Mutating a nanobody against a cyanobacterial WD40 repeat protein

Target, a WD40 repeat sequence from unclassified Leptolyngbyaceae: MGEPGGHKDVVSAVTFSSDGQQLASASWDKSVKLWNAATGQLLQTFQGHGDRVTTVTFIDEQAIASASLDNTVKIWNAQTGQSLQNIAAHSDWVLSVTAQPSAQTLVSSSSDATIKVWR

Starting nanobody: QVQLVESVGGLVQPGDSLRLSCAASGPTDNIQGMAWFRQVPGKEREFVSHIDRAGKIKYADSVEGRFTISRDSAKRTVYLQMNTLAPEDTAAYYCAAVLLHVGPGGGPGLSVSWGQGTLVTVSS

In silico complex, binder last:
Amino acid sequence: MGEPGGHKDVVSAVTFSSDGQQLASASWDKSVKLWNAATGQLLQTFQGHGDRVTTVTFIDEQAIASASLDNTVKIWNAQTGQSLQNIAAHSDWVLSVTAQPSAQTLVSSSSDATIKVWR
Amino acid sequence: QVQLVESVGGLVQPGDSLRLSCAASGPTDNIQGMAWFRQVPGKEREFVSHIDRAGKIKYADSVEGRFTISRDSAKRTVYLQMNTLAPEDTAAYYCAAVLLHVGPGGGPGLSVSWGQGTLVTVSS
């Protein structure tokens, strides 16, 4: 096994967790990865998207949301790697997902020309 | 190798402001984001703020509203404006850059490059 945890294609987004201890990355290799921010150590790989992942965000310290050209938003347990939810969010590519922790919501945008709010 | 150089910190009084900068040099085209961390001796480094390649900004709760991260248009220098400083803000401040690199498997991997740190002391 070569380098532990390198992505196989373009890294489309990176973000830090709210406590700053973790870094999440999204890639066109259809995966999301979680890294220790201080050391760069790979902690988790989240696989299951059917196409390129466009964005990733932390919902909180426990959960990550990802958006994909497979028209879905997926929710993952950041600590276990477990898939928590698959949201068939849009009828076309999901281009972004953002979290609004104060409103306990996710906002997604898509090539289907809509923006959706998820609670 | 990307190299990060922080500005000189300083000794300030409570309530003062201080601005730090961090300049990246070398092969900077692969920077995916830049961040500030701080460390009090004897404790783990803690996150302060981050700005990613798209310009999305995040702050630690302890500094939000008082600290502002920004960057130059070339995305190679990041700044930290620290307002309303308190003794609790005393720490070594470190710049970090998230780098895209080619891993042993031939695809992109991520690593973090760190600056040498600069001391900020807020007198008590």

The site combined a largely hydrophobic patch on the target's strands (Val14, Phe16, Leu23, Trp35) with its N-terminal loop. The nanobody's Ala35, Phe37, Phe47, His50 and Val98 gathered around target Phe16, Lys58 hydrogen-bonded to that residue's backbone, and CDR3 reached toward target His7 and Lys8. Numbering runs sequentially along each chain, without an antibody scheme, and mutations are always in the nanobody. Every structure here, and every gain, loss or tie, was calculated rather than measured.

Round 1. Gln32→Ile + Pro108→Arg + Leu110→Gln. Gln32 in CDR1 grazed target Val11 and Val14. In CDR3, Pro108 lay against target His7 and Lys8, with a backbone hydrogen bond to His7, and Leu110 rested on Val14 and Trp35. The trio was predicted to diminish binding sharply, and no reliable pose emerged. Polar glutamine on a hydrophobic patch and arginine beside target Lys8 were both plausible culprits.

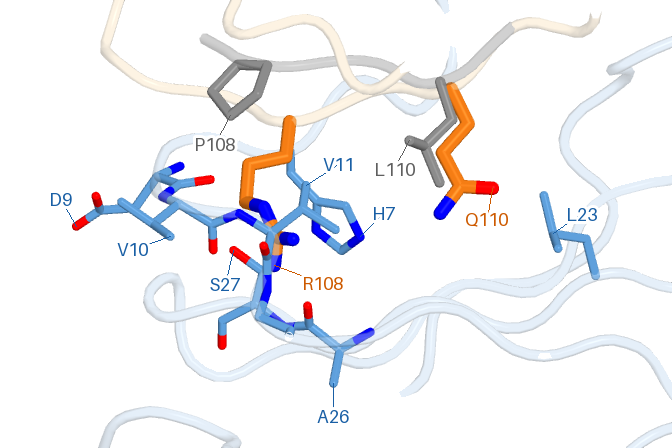
Pro108→Arg and Leu110→Gln overlaid on the earlier pose near target His7, Val11 and Leu23, with old side chains gray, new ones orange and target residues blue. Dashes in these pictures mark polar contacts in a single prediction; the text goes by what most predictions agree on, which may be fewer bonds.

Round 2. Gly105→Ala + Gly107→Glu + Leu110→Tyr, all in CDR3. Gly105 had no lasting contact, Gly107 brushed target His7, and Leu110 sat on Val14 and Trp35. The modelled interaction got weaker. The pose was too uncertain to read, though tyrosine may have fitted poorly, or losing the glycines may have restricted the loop.

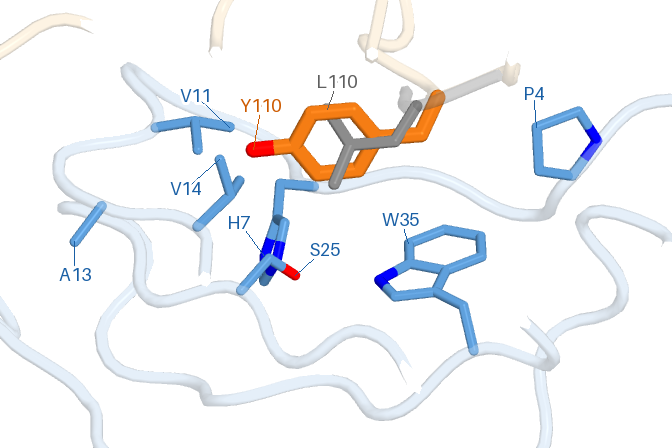
Leu110→Tyr beside target Val14, Ser25 and Trp35.

Round 3. His50→Lys + Pro104→Tyr. His50 in CDR2 leaned on target Phe16, while Pro104 in CDR3 made no consistent contact. Predicted binding fell steeply, leaving the starting design as the running best. Without a trustworthy pose I could only infer that a charged lysine suited the phenyl ring less well than histidine had.

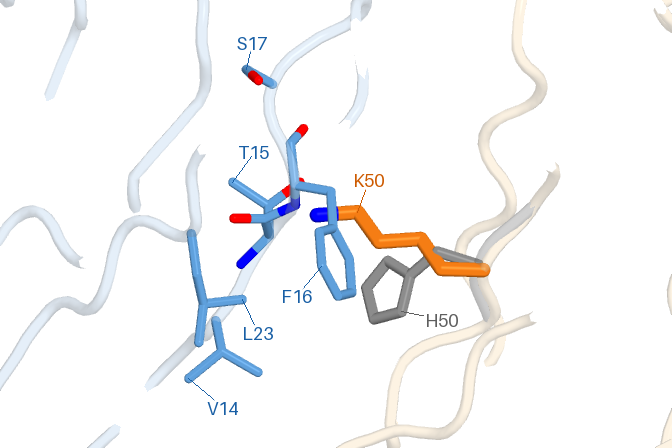
His50→Lys superimposed on the earlier pose, near target Val14, Thr15 and Phe16.

Round 4. Gln32→Leu + Gly105→Asp + Pro108→Leu. Gln32 only skimmed target Val11 and Val14, Gly105 had no regular partner, and Pro108 touched His7 and Lys8. This set was predicted to boost binding greatly and became the running best. Leu32 settled onto both valines, and Leu108 kept the packing and backbone bond with His7. Asp105 met target Pro4, hydrogen-bonded to the Gly5 backbone and formed a salt bridge with Lys8. Better hydrophobic cover and a complementary charge probably helped, but the credit could not be divided.

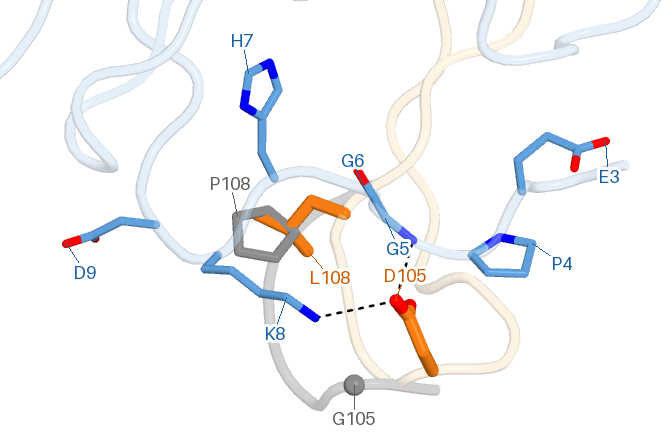
Pro108→Leu and Gly105→Asp along target Pro4, Gly5, His7 and Lys8.

Round 5. Lys56→Arg + His101→Asn + Val102→Ile. Lys56 in CDR2 and Val102 in CDR3 had no stable contacts, and His101 touched target Gly2. The modelled interaction got stronger, so all three were carried forward. Arg56 reached the backbone of target Ser12 and lay against Thr55, Ile102 made a backbone hydrogen bond with Gly2, and Leu110 picked up contact with Val14. Asn101 hardly reached Gly2. The new bonds at the edges of the site may have outweighed that loss.

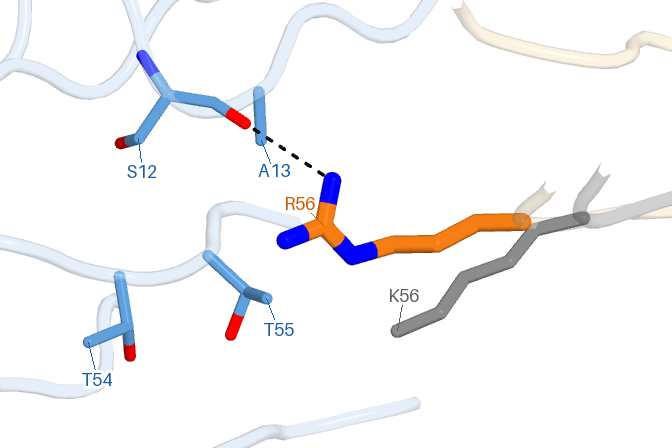
Lys56→Arg near target Ser12 and Thr55.

Round 6. Ile102→Thr + Asp105→Gln + Val112→Phe, all in CDR3. Ile102 bonded to the target's Gly2 backbone, Asp105 engaged Pro4 and Gly5, and Val112 nestled among Phe16, Leu23 and Ala37. The result was a much weaker modelled interaction. Thr102 and Gln105 both came away from the target, and Pro104 lost its contact with Pro4. Phe112 kept Phe16 and Ala37 but not Leu23. Release of the target's N-terminal loop seemed the likeliest cause.

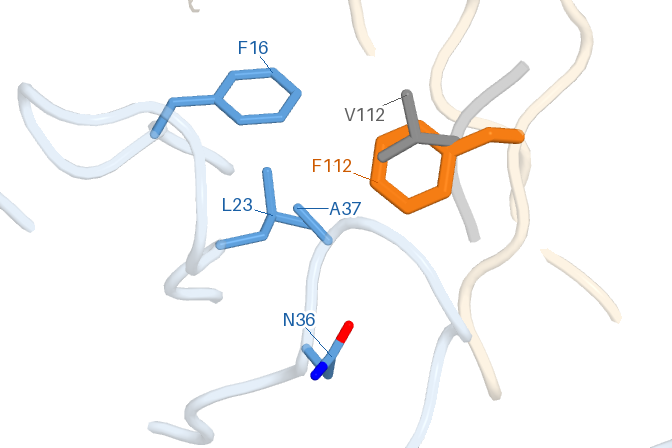
Val112→Phe among target Phe16, Leu23 and Ala37.

Round 7. Leu32→Met + Val112→Leu. Leu32 covered target Val11 and Val14, and Val112 touched Phe16, Leu23 and Ala37. The pair was predicted to boost binding and joined the running best. Met32 held the same valines, while Leu112 retained Phe16 and Ala37 but let go of Leu23. Arg56 also lost its bond to target Ser12. These contacts did not explain the gain, though a subtly better hydrophobic fit was possible.

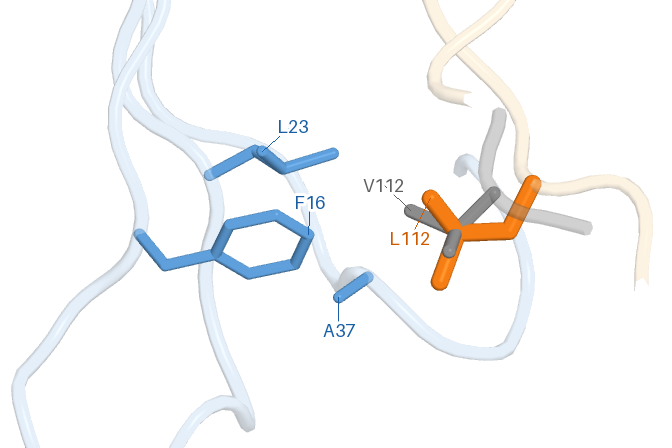
Val112→Leu with target Phe16, Leu23 and Ala37.

Round 8. Leu100→Phe + Leu108→Gly. Leu100 in CDR3 rested on target Val11, and Leu108 on both His7 and Val11. Modelled binding weakened. Phe100 added contact with His7, but Gly108 kept only the backbone bond, and Leu110 slipped off target Leu23. Removing the side chain at 108 probably cost packing and loosened the loop more than the new ring could offset.

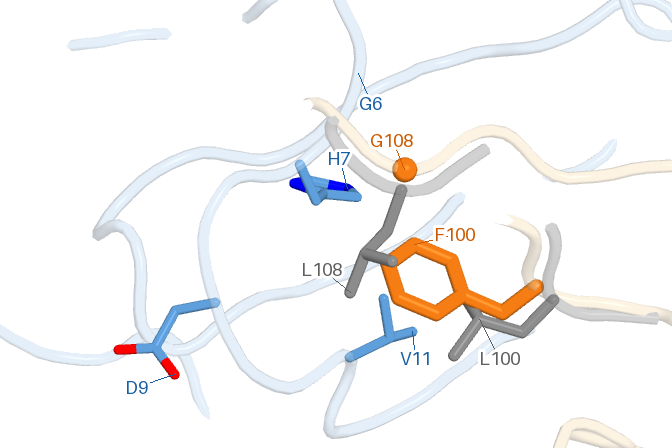
Leu108→Gly and Leu100→Phe around target His7 and Val11.

Round 9. Leu100→Glu + Gly109→Leu + Leu110→Asn. Leu100 touched target Val11, Gly109 just brushed Trp35, and Leu110 spanned Val14, Leu23 and Trp35. Together they were predicted to diminish binding severely. Leu109 did pack against Trp35, but Glu100 scarcely reached Val11 and Asn110 lost Val14. Putting charged and polar groups where leucines had covered the valines was the probable problem.

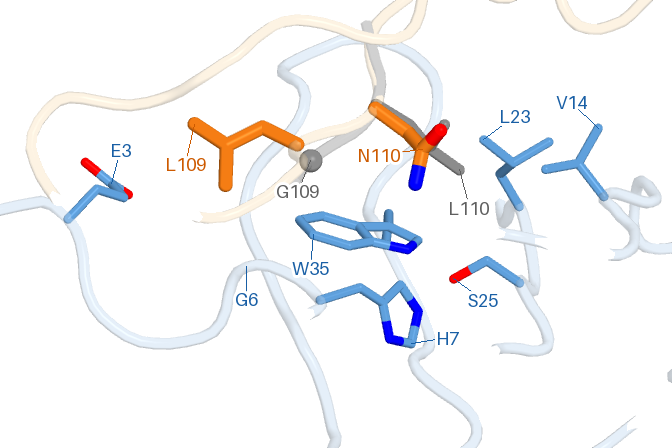
Leu110→Asn and Gly109→Leu by target Val14, Leu23 and Trp35.

Round 10. Asp52→Asn + Leu110→Phe. Asp52 in CDR2 had a glancing contact with target Val14, and Leu110 lay across Val14, Leu23 and Trp35. The modelled interaction came out weaker. Asn52 hydrogen-bonded to the Val14 backbone and Phe110 spread to Val11 and Ser25, yet the nanobody's Met32 and His50 both lost Val14. The larger ring may have displaced its neighbours, so touching more of the target need not have meant a better fit.

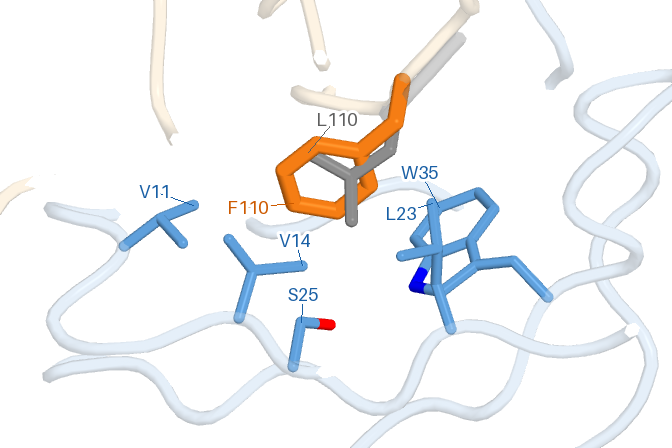
Leu110→Phe among target Val11, Val14, Leu23, Ser25 and Trp35.

Round 11. Pro104→Ser + Leu108→Thr + Leu112→Ile. Pro104 sat against target Pro4, Leu108 against His7 and Val11, and Leu112 against Phe16 and Ala37. These were predicted to diminish binding. Ser104 moved to target Met1 and the Gly2 backbone. Thr108 kept Val11 and the backbone bond but stopped packing on His7, while Ile112 added Leu23. The lost packing along the target's loop perhaps mattered more than those additions.

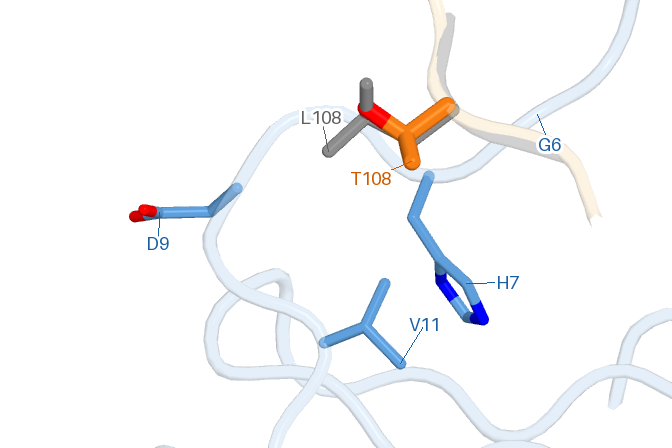
Leu108→Thr next to target His7 and Val11.

Round 12. Asn101→Glu + Asp105→Trp. Asn101 lightly touched target Gly2 and Glu3, whereas Asp105 held Pro4, the Gly5 backbone and Lys8. Predicted binding declined. Trp105 merely grazed the target's first residues, Glu101 found no lasting partner, and Pro104 left Pro4. Tryptophan could not replace the salt bridge, and target Glu3 may also have repelled the new glutamate.

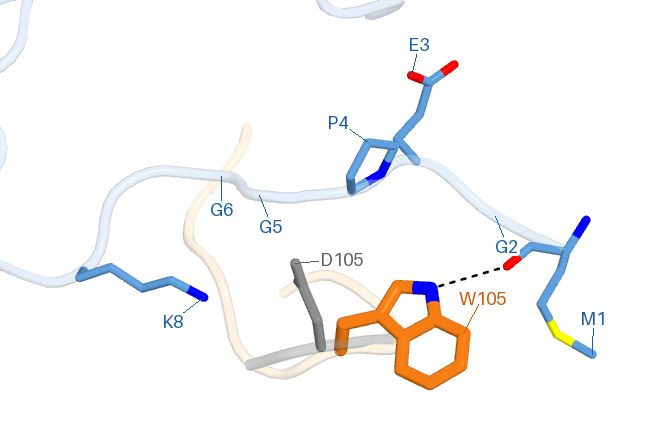
Asp105→Trp near target Met1, Glu3, Pro4 and Lys8.

Round 13. Asp52→Glu + Gly109→Arg. The old residues made only faint contact, with target Val14 and Trp35 respectively. Predicted binding was essentially unchanged, and the running best stood. Glu52 packed against Val14 and bonded to its backbone. Arg109 lay on Trp35, formed a salt bridge with Glu3 and bonded to the Gly40 backbone. However, Pro104 and Asp105 lost target Pro4, and the Lys8 salt bridge broke, so gains and losses apparently cancelled.

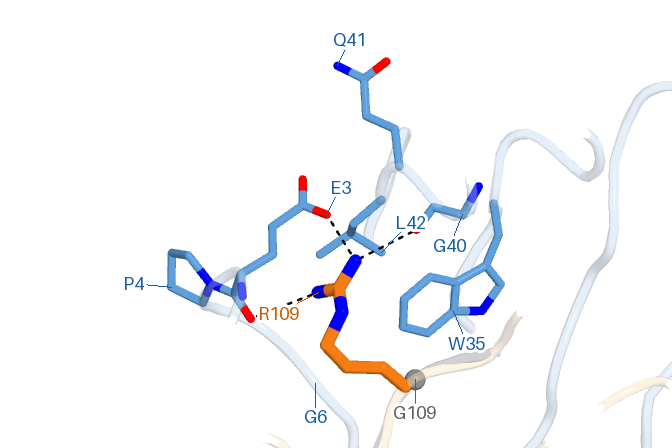
Gly109→Arg with target Glu3, Trp35 and Gly40.

Round 14. Ile102→Phe + Leu112→Lys. Ile102 by then only skirted target Gly2, while Leu112 rested on Phe16 and Ala37. The modelled interaction got far weaker, with no dependable pose. Placing a charge against that hydrophobic patch was the obvious suspect, although Phe102 could not be excluded.

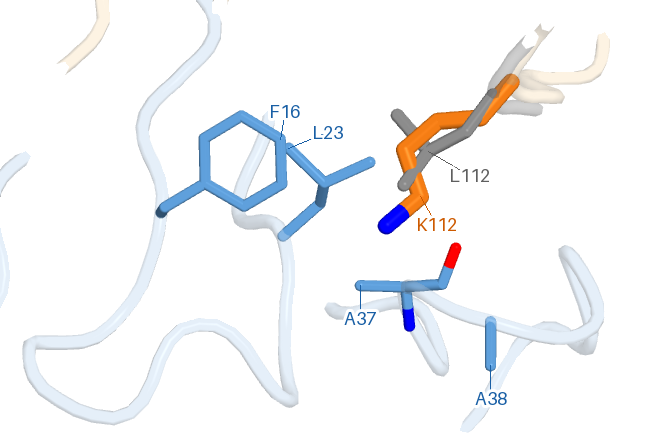
Leu112→Lys near target Phe16, Leu23 and Ala37.

Round 15. Pro104→Glu + Leu108→Glu + Leu110→Thr. Pro104 touched target Pro4, Leu108 covered His7 and Val11, and Leu110 bridged Val14, Leu23 and Trp35. The combination was predicted to diminish binding. Glu104 hardly met Pro4, Glu108 retained only the backbone bond to His7, and Thr110 fell short of Val14. Each gave up nonpolar packing, which likely explained the drop.

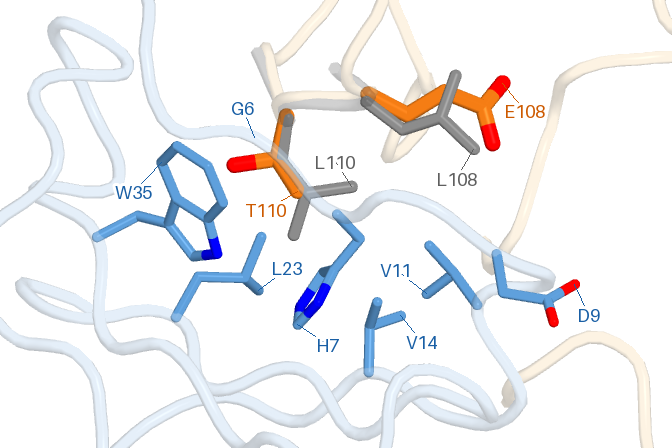
Leu108→Glu and Leu110→Thr along target His7, Val11, Val14 and Trp35.

The overall best was the round 7 design, with a confidently modelled interface and much stronger predicted binding than the start. It carried Gln32→Met + Lys56→Arg + His101→Asn + Val102→Ile + Gly105→Asp + Pro108→Leu + Val112→Leu.

Its sequence: QVQLVESVGGLVQPGDSLRLSCAASGPTDNIMGMAWFRQVPGKEREFVSHIDRAGRIKYADSVEGRFTISRDSAKRTVYLQMNTLAPEDTAAYYCAAVLLNIGPDGGLGLSLSWGQGTLVTVSS

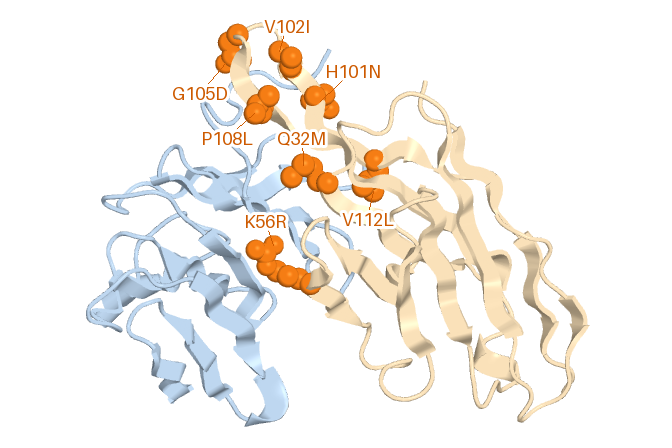
The final complex, with the target pale blue, the nanobody pale orange and side chains that differ from the start as orange spheres.

No mutation was tested alone, so the preferences at individual positions remain inferences. The predictions favored keeping target Phe16 enclosed by the nanobody's Ala35, Phe37, Phe47, His50 and Val98, with Lys58 bonded to its backbone. Around that core they favored medium-sized nonpolar side chains: methionine or leucine at 32 for target Val11 and Val14, and leucine at 100 for Val11, at 108 for His7 and Val11, at 110 for Val14, Leu23 and Trp35, and at 112 for Phe16 and Ala37.

Along the target's N-terminal loop, they favored Pro104 against Pro4, Asp105 paired with Gly5 and Lys8, and a backbone bond from position 108 to His7. They disfavored designs with new charges at 50, 100, 108 or 112, polar or aromatic replacements at 110, or anything tried in place of Asp105. Extra contacts brought no predicted benefit when they came at the expense of this network.